Researcher: The target is ADP-ribosylation/crystallin J1 from Herpetosiphon, possibly just one domain of it, and the binder is an antibody Fv.

Target sequence: MNNNTPASSQICPICNQPVQPMPRYPRYVCVDCRALAVDQHGRQVEFFNTGFLGTGCAGSYRDDQSDYPSDQCWINGQRCTAREARFGGIVIEVAAHE

Starting design: VH: QVQLVQSGAEVKKPGASVKVSCKASGFTFTDTIIHWVRQAPGQRLEWMGWINPDVGVTIYDAKFQGRVTITRDTSASTAYMELSSLRSEDTAVYYCARRELKEVEPDVWGQGTLVTVSS VL: DIVMTQSPDSLAVSLGERATINCKSSQSLFLSVDQKDSLAWYQQKPGQPPKLLIYWASTRESGVPDRFSGSGSGTDFTLTISSLQAEDVAVYYCKQSELYSTFGGGTKVEIK

The predicted pose of the binder on its target:
């Protein structure tokens, strides 16, 4: 703890463990929780960039790589949305209310 | 040949815990979802939760959240359901059921395990 | 939390006659990814585990006789036994299924 450098802190909304602060994505889930994402039937899904240089977002089923035509997933029962992250990659956030 | 065999009947006192096993044979355990369902005497079926044995992910009905723990041992092709802080209203037959991962409903059921909670 | 309501609680039907069981959900059961209603029907005889009859509201499980049919969509669903047989005496449950599952209260079918 250092009084000269106030800490910005952020937690994974699923497991409550500390995560790298990302103010653009206040509800993002950590890497470990993201790995547990499932569809509405408990079948594991994952998300990838579809474009060159880390753009776009598409889902697939982990077990057979078939298309998952949704950006919605569930982690520990919480509905989440996957999307392309700014500057590349995929971010998954716990869905905003309504 | 495809079957789920559950552990035997249990008699427990209030406040105790029970752990029911469900051994799978004749299919690939990790290509499935295992559900747990109970039925108190004369009552409706109650869904308790499921586990994806491949990754260990679980979902529980809110009624049992905090008291139920569903686990598995993939090397033994066995799922477990543990219910803690038992009360007399937990007296029921407990079933496990297999759903193939790409299907929507369980098609293979265990024989059921009677758990009796009495003082 | 989705509530599943079955009616009637019990039903007495003569052999060879039609039995109709209704199931209503508090929310639509239509799943957009699947483009289908996630509603199932189960049969349970005394001392036995439930047996799947119908899934996706109207799809008959393999080995289930043609006299069983499911219909409906959204929040209102029906199981029909077109010609009741002696072996159809059982309790019938509807069930919604997605991340969570919920059974209806059951309908006991007896021979009149």
């Amino acid at each position: 703890m250092n009084n000269n450098t106030p800490a910005s802190s952020q937690i994974c909304p699923i497991c409550n463990q500390p995560v790298q602060p990302m103010p653009r994505y206040p509800r993002y889930v950590c890497v470990d929780c993201r790995a547990l994402a499932v569809d509405q039937h408990g079948r594991q899904v994952e998300f990838f960039n579809t474009g060159f240089l880390g753009t776009g977002c598409a889902g697939s089923y982990r077990d057979d790589q078939s298309d998952y035509p949704s950006d919605q997933c569930w982690i520990n029962g919480q509905r989440c949305t996957a999307r392309e992250a700014r500057f590349g990659g995929i971010v998954i956030e716990v869905a905003a209310h309504e | 040949q495809v079957q789920l065999v559950q552990s035997g009947a249990e008699v427990k006192k209030p406040g105790a815990s029970v752990k029911v096993s469900c051994k799978a044979s004749g299919f690939t355990f990790t290509d499935t979802i295992i559900h747990w369902v109970r039925q108190a005497p004369g009552q409706r079926l109650e869904w308790m939760g499921w586990i994806n044995p491949d990754v260990g992910v679980t979902i529980y009905d809110a009624k049992f959240q905090g008291r139920v723990t569903i686990t598995r041992d993939t090397s033994a092709s066995t799922a477990y359901m543990e219910l803690s802080s038992l009360r007399s209203e937990d007296t029921a037959v407990y079933y496990c059921a297999r759903r193939e991962l790409k299907e929507v409903e369980p098609d293979v059921w265990g024989q059921g395990t009677l758990v009796t909670v009495s003082s | 939390d989705i509530v599943m309501t079955q009616s009637p609680d019990s039903l007495a039907v003569s052999l060879g006659e039609r039995a109709t069981i209704n199931c209503k959900s508090s929310q639509s059961l239509f799943l957009s990814v699947d483009q289908k209603d996630s509603l199932a029907w189960y049969q349970q005889k005394p001392g036995q585990p439930p047996k799947l009859l119908i899934y996706w509201a109207s799809t008959r499980e393999s080995g289930v006789p043609d006299r069983f049919s499911g219909s409906g969509s959204g929040t209102d669903f029906t199981l029909t036994i077109s010609s009741l047989q002696a072996e159809d005496v059982a309790v019938y449950y509807c069930k919604q299924s997605e991340l969570y599952s919920t059974f209806g209260g059951g309908t006991k079918v007896e021979i009149k």

What does the site look like?

Modeller: It is mostly loops, centred on target Gln40, His41, Gly42, Arg43 and Gln44, with Leu36 in a helix and Trp74 in a strand. Numbering is sequential along each chain, with HC and LC marking the antibody's heavy and light chains. All structures and binding outcomes here are computed, and none has been tested experimentally.

Researcher: Does HC L101A/K102N with LC L29V sacrifice binding strength?

Modeller: Yes, predicted strength drops. HC Leu101 and Lys102 both rest against target Arg43, and the lysine forms a salt bridge with target Asp64. Their shorter replacements only graze Arg43, and the bridge goes. LC position 29 has no steady contact either way. Despite new HC contacts elsewhere, LC hydrogen bonds to target Gln40 and His41 also disappear, so the cost may be shared.

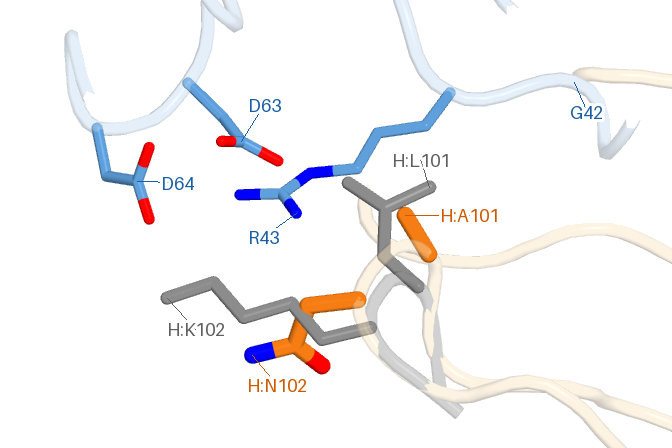
HC K102N and L101A near target Arg43, Asp63 and Asp64, with old side chains gray, new ones orange and target residues blue. Here and below, any dashes link polar atoms that lie close in one sampled model; a bond that most other predictions lack is treated as absent in the text.

Researcher: Is HC L101F alone harmful or helpful?

Modeller: Harmful, the prediction suggests. The phenylalanine keeps leucine's contact with target Arg43 and reaches Asp63 too. However, HC Lys102 leaves Arg43, and LC Val33 leaves target Tyr68. The bulky ring may unsettle its neighbours.

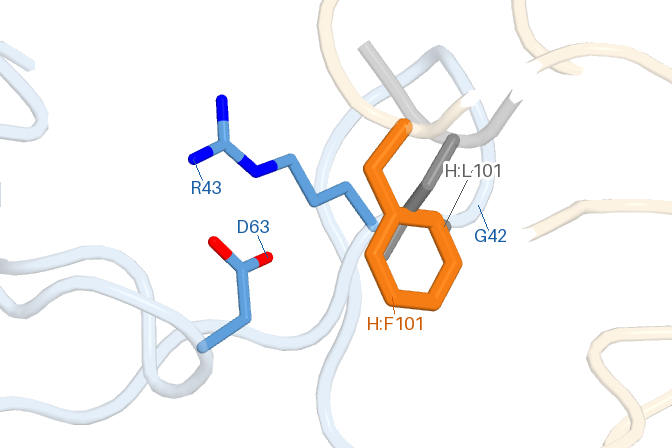
HC L101F beside target Arg43 and Asp63.

Researcher: In which direction does HC R99Q/L101T with LC L31E push binding?

Modeller: Downward, as modelled. HC Gln99 keeps arginine's hydrogen bond to the target His41 backbone but not its packing, and HC Thr101 only brushes target Arg43. LC Glu31 hydrogen-bonds to target Gln40 and His41, which leucine hardly reached, while LC Asp34 loses its His41 bond. The two acids may compete for that histidine.

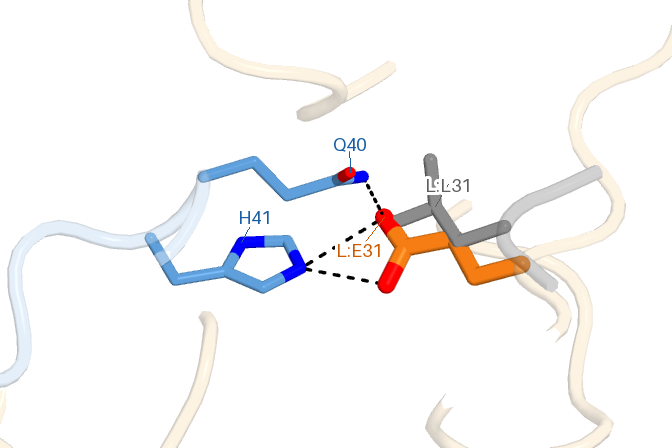
LC L31E with target Gln40 and His41.

Researcher: Could HC L101F with LC L31I/D34G boost affinity?

Modeller: No, it likely reduces binding sharply, and no reliable complex emerges. The phenylalanine is already unfavorable alone, and LC position 31 lies at the edge of target Gln40 and His41. Glycine removes the LC Asp34 side chain that bonds to His41 and may loosen the loop.

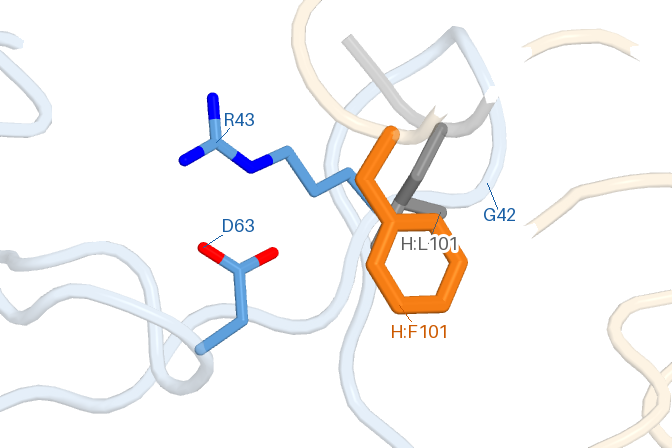
HC L101F near target Gly42, Arg43 and Asp63.

Researcher: Would LC V33L/D34N/E98R be a stronger or weaker candidate?

Modeller: Much weaker, it seems, with no dependable predicted placement. In the reference, LC Val33 lies against target Tyr68 and Pro69, LC Asp34 bonds to His41, and LC Glu98 skims Gln40. Removing both acids and adding arginine may suit this polar patch poorly, but the effects can't be separated.

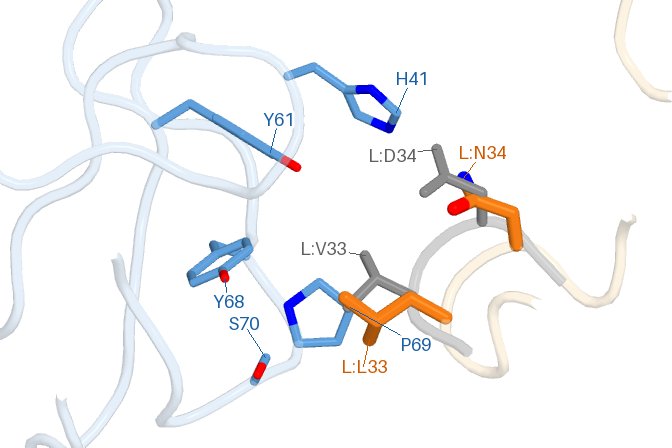
LC V33L and D34N, laid onto the earlier design's pose, near target His41, Tyr68 and Pro69.

Researcher: Does HC N52R with LC E98M/L99P cost binding strength?

Modeller: Yes, the predicted loss is large, and the pose becomes uncertain. HC Asn52 normally bonds to the target Gly42 backbone, where arginine may be too long. LC Leu99 pairs backbone to backbone with target Gln40 and covers Trp74 and Gly77. Proline lacks a backbone NH and could disrupt that pairing, while methionine removes the neighbouring charge.

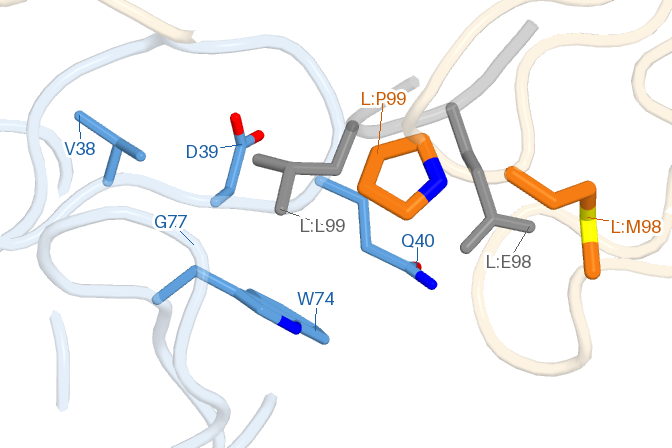
LC L99P and E98M, laid onto the earlier design's pose, near target Gln40, Trp74 and Gly77.

Researcher: Does LC D34H by itself help or harm?

Modeller: It harms predicted binding badly. Aspartate's hydrogen bond to target His41 gives way to a glancing contact. HC Trp50 and the LC Ser97 backbone pick up His41, and HC Lys102 settles against target Asp64, but these apparently don't compensate in this background.

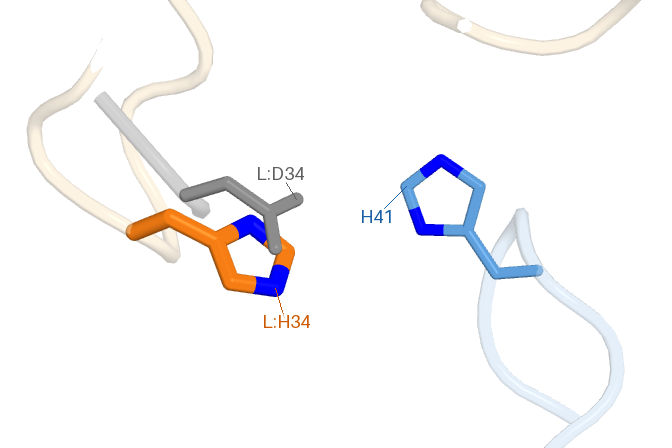
LC D34H beside target His41.

Researcher: Which way does HC V104I with LC L31R/L99S move binding?

Modeller: Far downward in the prediction, leaving no trustworthy pose. HC Val104 and LC Leu31 sit at the margin of target His41, where larger side chains could crowd it. Serine is also too small to cover target Trp74 as LC Leu99 does. Any of these could contribute.

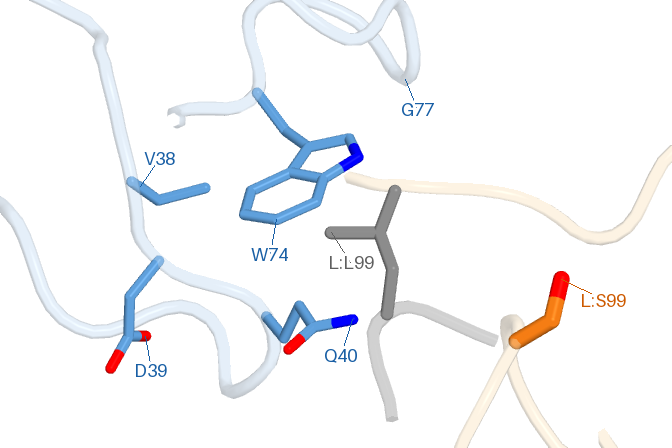
LC L99S, laid onto the earlier design's pose, near target Gln40, Trp74 and Gly77.

Researcher: Could HC V55A with LC V33R/E98Y raise affinity?

Modeller: No, it likely lowers it greatly, and the complex can't be placed with confidence. Alanine trims the HC valine that meets target Gln44. Arginine puts a long, charged chain where LC Val33 meets target Tyr68 and Pro69, and tyrosine replaces the acid near Gln40. Losing both compact hydrophobic contacts may matter.

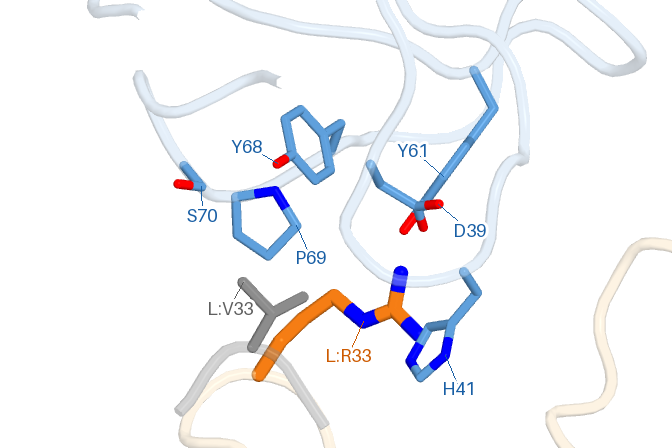
LC V33R, laid onto the earlier design's pose, near target Tyr68 and Pro69.

Researcher: Is HC R99P/L101A with LC L99K a stronger or weaker candidate?

Modeller: Far weaker, it seems, without a credible modelled pose. Proline can't supply the side-chain hydrogen bond that HC Arg99 offers the target His41 backbone. Alanine shortens the reach toward target Arg43, and lysine brings a charge to the Trp74 patch. Several anchors are probably disturbed together.

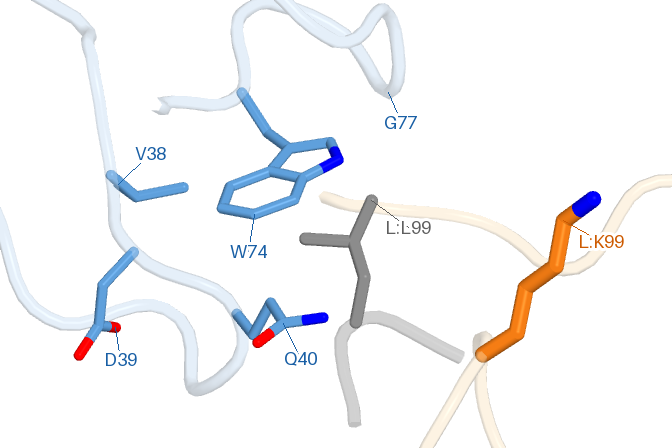
LC L99K, laid onto the earlier design's pose, near target Gln40, Trp74 and Gly77.

Researcher: Does HC V55I/R99Q with LC Y100T sacrifice strength?

Modeller: No, predicted strength improves, and this design becomes the reference. HC Ile55 keeps valine's contact with target Gln44 and extends to Leu36, a natural hydrophobic partner. HC Gln99 preserves the bond to the target His41 backbone, and HC Val104 takes over packing against that residue. LC Thr100 gives up only tyrosine's faint contact with target Gly77. The gain belongs to the combination, since R99Q also appears in an earlier, weaker design.

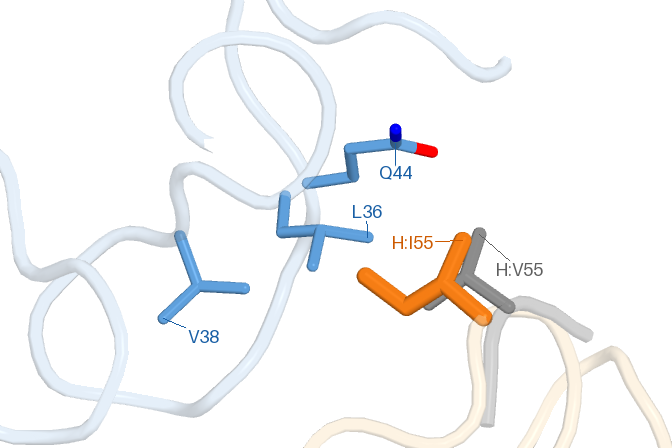
HC V55I with target Leu36 and Gln44.

Researcher: Is HC I55L helpful or harmful?

Modeller: Neither, apparently: predicted binding is about the same, so isoleucine stays. Leucine holds target Gln44 but loses Leu36, suggesting that this particular Leu36 contact counts for little.

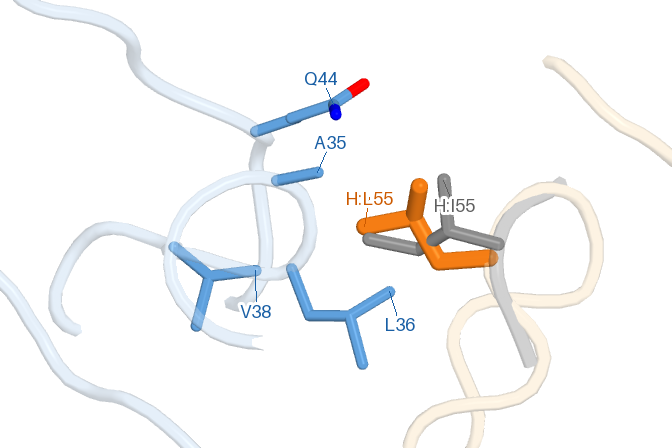
HC I55L near target Leu36 and Gln44.

Researcher: In which direction does HC D54K push binding?

Modeller: Upward, by the prediction, and it joins the reference. The aspartate only grazes target Gln44, and lysine has no steady partner, so contacts don't explain the gain. A longer-range charge effect is possible, since the site contains several aspartates.

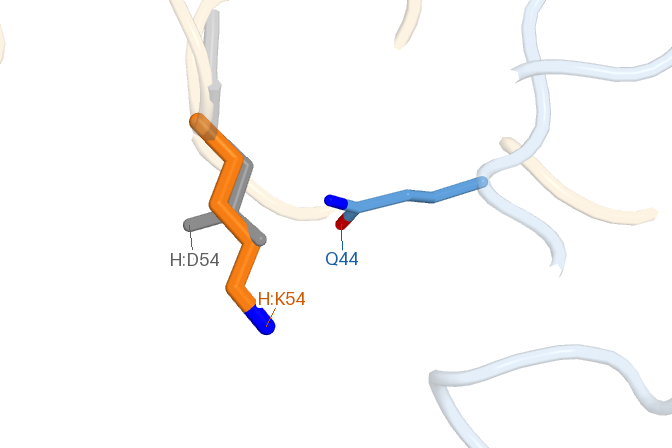
HC D54K near target Gln44.

Researcher: Could HC I33Q with LC E98H/L99Q boost binding?

Modeller: No, binding likely falls steeply, with no convincing pose. In the current reference, HC Ile33 lies against target Gly42, LC Glu98 against Gln40, and LC Leu99 against Trp74 and Gly77. Polar glutamines may fit the two hydrophobic positions poorly, and histidine removes the acid.

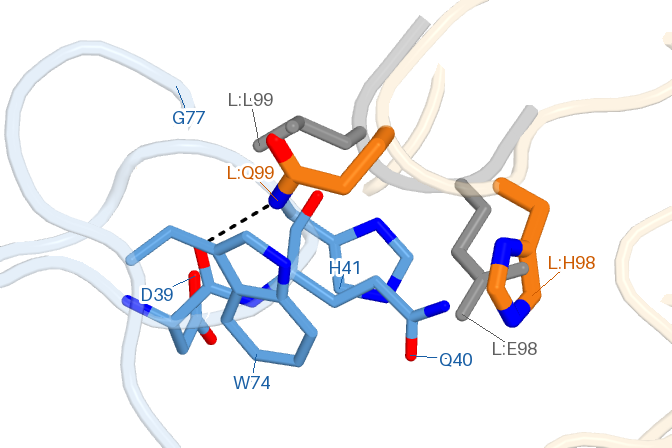
LC L99Q and E98H near target Gln40, Trp74 and Gly77.

Researcher: Would HC I59L with LC L31F/L99Y make a stronger or weaker candidate?

Modeller: Much weaker, the model suggests. HC position 59 stays peripheral, near target Gly77, while LC Phe31 presses more fully on target Gln40. LC Tyr99 keeps Trp74 and bonds to the Gly77 backbone, but loses leucine's backbone pairing with Gln40. LC Glu98 gains a backbone bond there instead, so the loop may have shifted unfavorably.

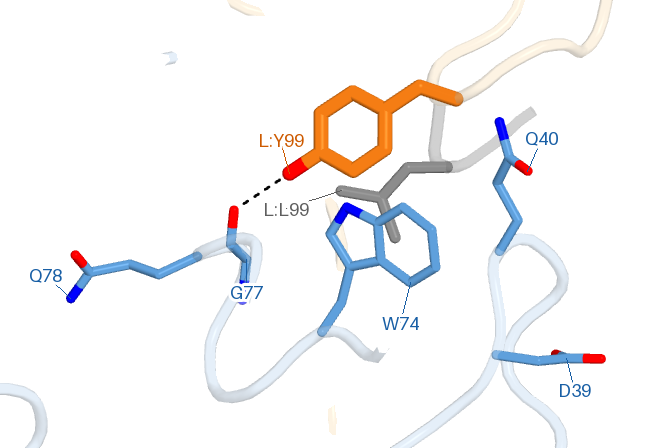
LC L99Y with target Gln40, Trp74 and Gly77.

Researcher: Does HC L101T with LC D34H/E98D give up binding strength?

Modeller: No, predicted strength rises, making this the reference. HC Thr101 still rests on target Arg43, and the shorter LC Asp98 adds a hydrogen bond to its contact with target Gln40. LC His34 surrenders aspartate's bonds to Gln40 and His41, only brushing target Asp39, His41 and Tyr61. However, LC Ser38 now bonds to His41, LC Trp56 leans on it, and HC Lys102 packs against target Asp64. D34H alone is strongly unfavorable in the starting design, so these new partners may be covering for the lost aspartate.

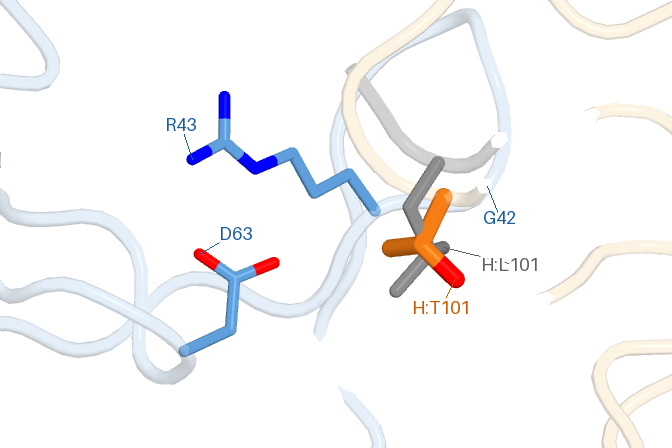
HC L101T beside target Arg43 and Asp63.

Researcher: Which design is best overall?

Modeller: That one, with a confident modelled interface and far better predicted binding than the start. It carries HC D54K/V55I/R99Q/L101T and LC D34H/E98D/Y100T.

Final design: VH: QVQLVQSGAEVKKPGASVKVSCKASGFTFTDTIIHWVRQAPGQRLEWMGWINPKIGVTIYDAKFQGRVTITRDTSASTAYMELSSLRSEDTAVYYCARQETKEVEPDVWGQGTLVTVSS VL: DIVMTQSPDSLAVSLGERATINCKSSQSLFLSVHQKDSLAWYQQKPGQPPKLLIYWASTRESGVPDRFSGSGSGTDFTLTISSLQAEDVAVYYCKQSDLTSTFGGGTKVEIK

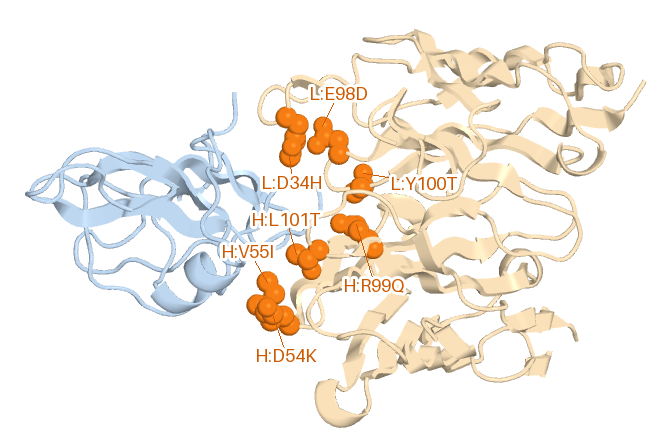
The whole final complex, with the target pale blue, the binder pale orange and side chains that differ from the start as orange spheres.

Researcher: What does this target want from a binder?

Modeller: The predictions favor a close grip on the target's Gln40 to Gln44 loop. Gln40 takes a short acid at LC 98 and backbone pairing from LC Leu99, which also covers target Trp74. His41 takes hydrogen bonds from HC Gln99, LC Ser38 and the LC Ser97 backbone, with HC Val104 and LC Trp56 packed around it. Gly42 is held by hydrophobic HC Ile33 and Trp50 and by a bond from HC Asn52.

Further out, they favor leucine or threonine at HC 101 against target Arg43, lysine at HC 102 for Asp64, and isoleucine or leucine at HC 55 for Gln44. HC Val57 meets target Leu36, LC Val33 meets Tyr68 and Pro69, and lysine is preferred to aspartate at HC 54.

They argue against phenylalanine at HC 101 and against dropping LC Asp34 without enough other support for target His41. Every design replacing LC Leu99 is predicted to bind far worse, though always alongside other changes, so keeping that leucine is the cautious choice.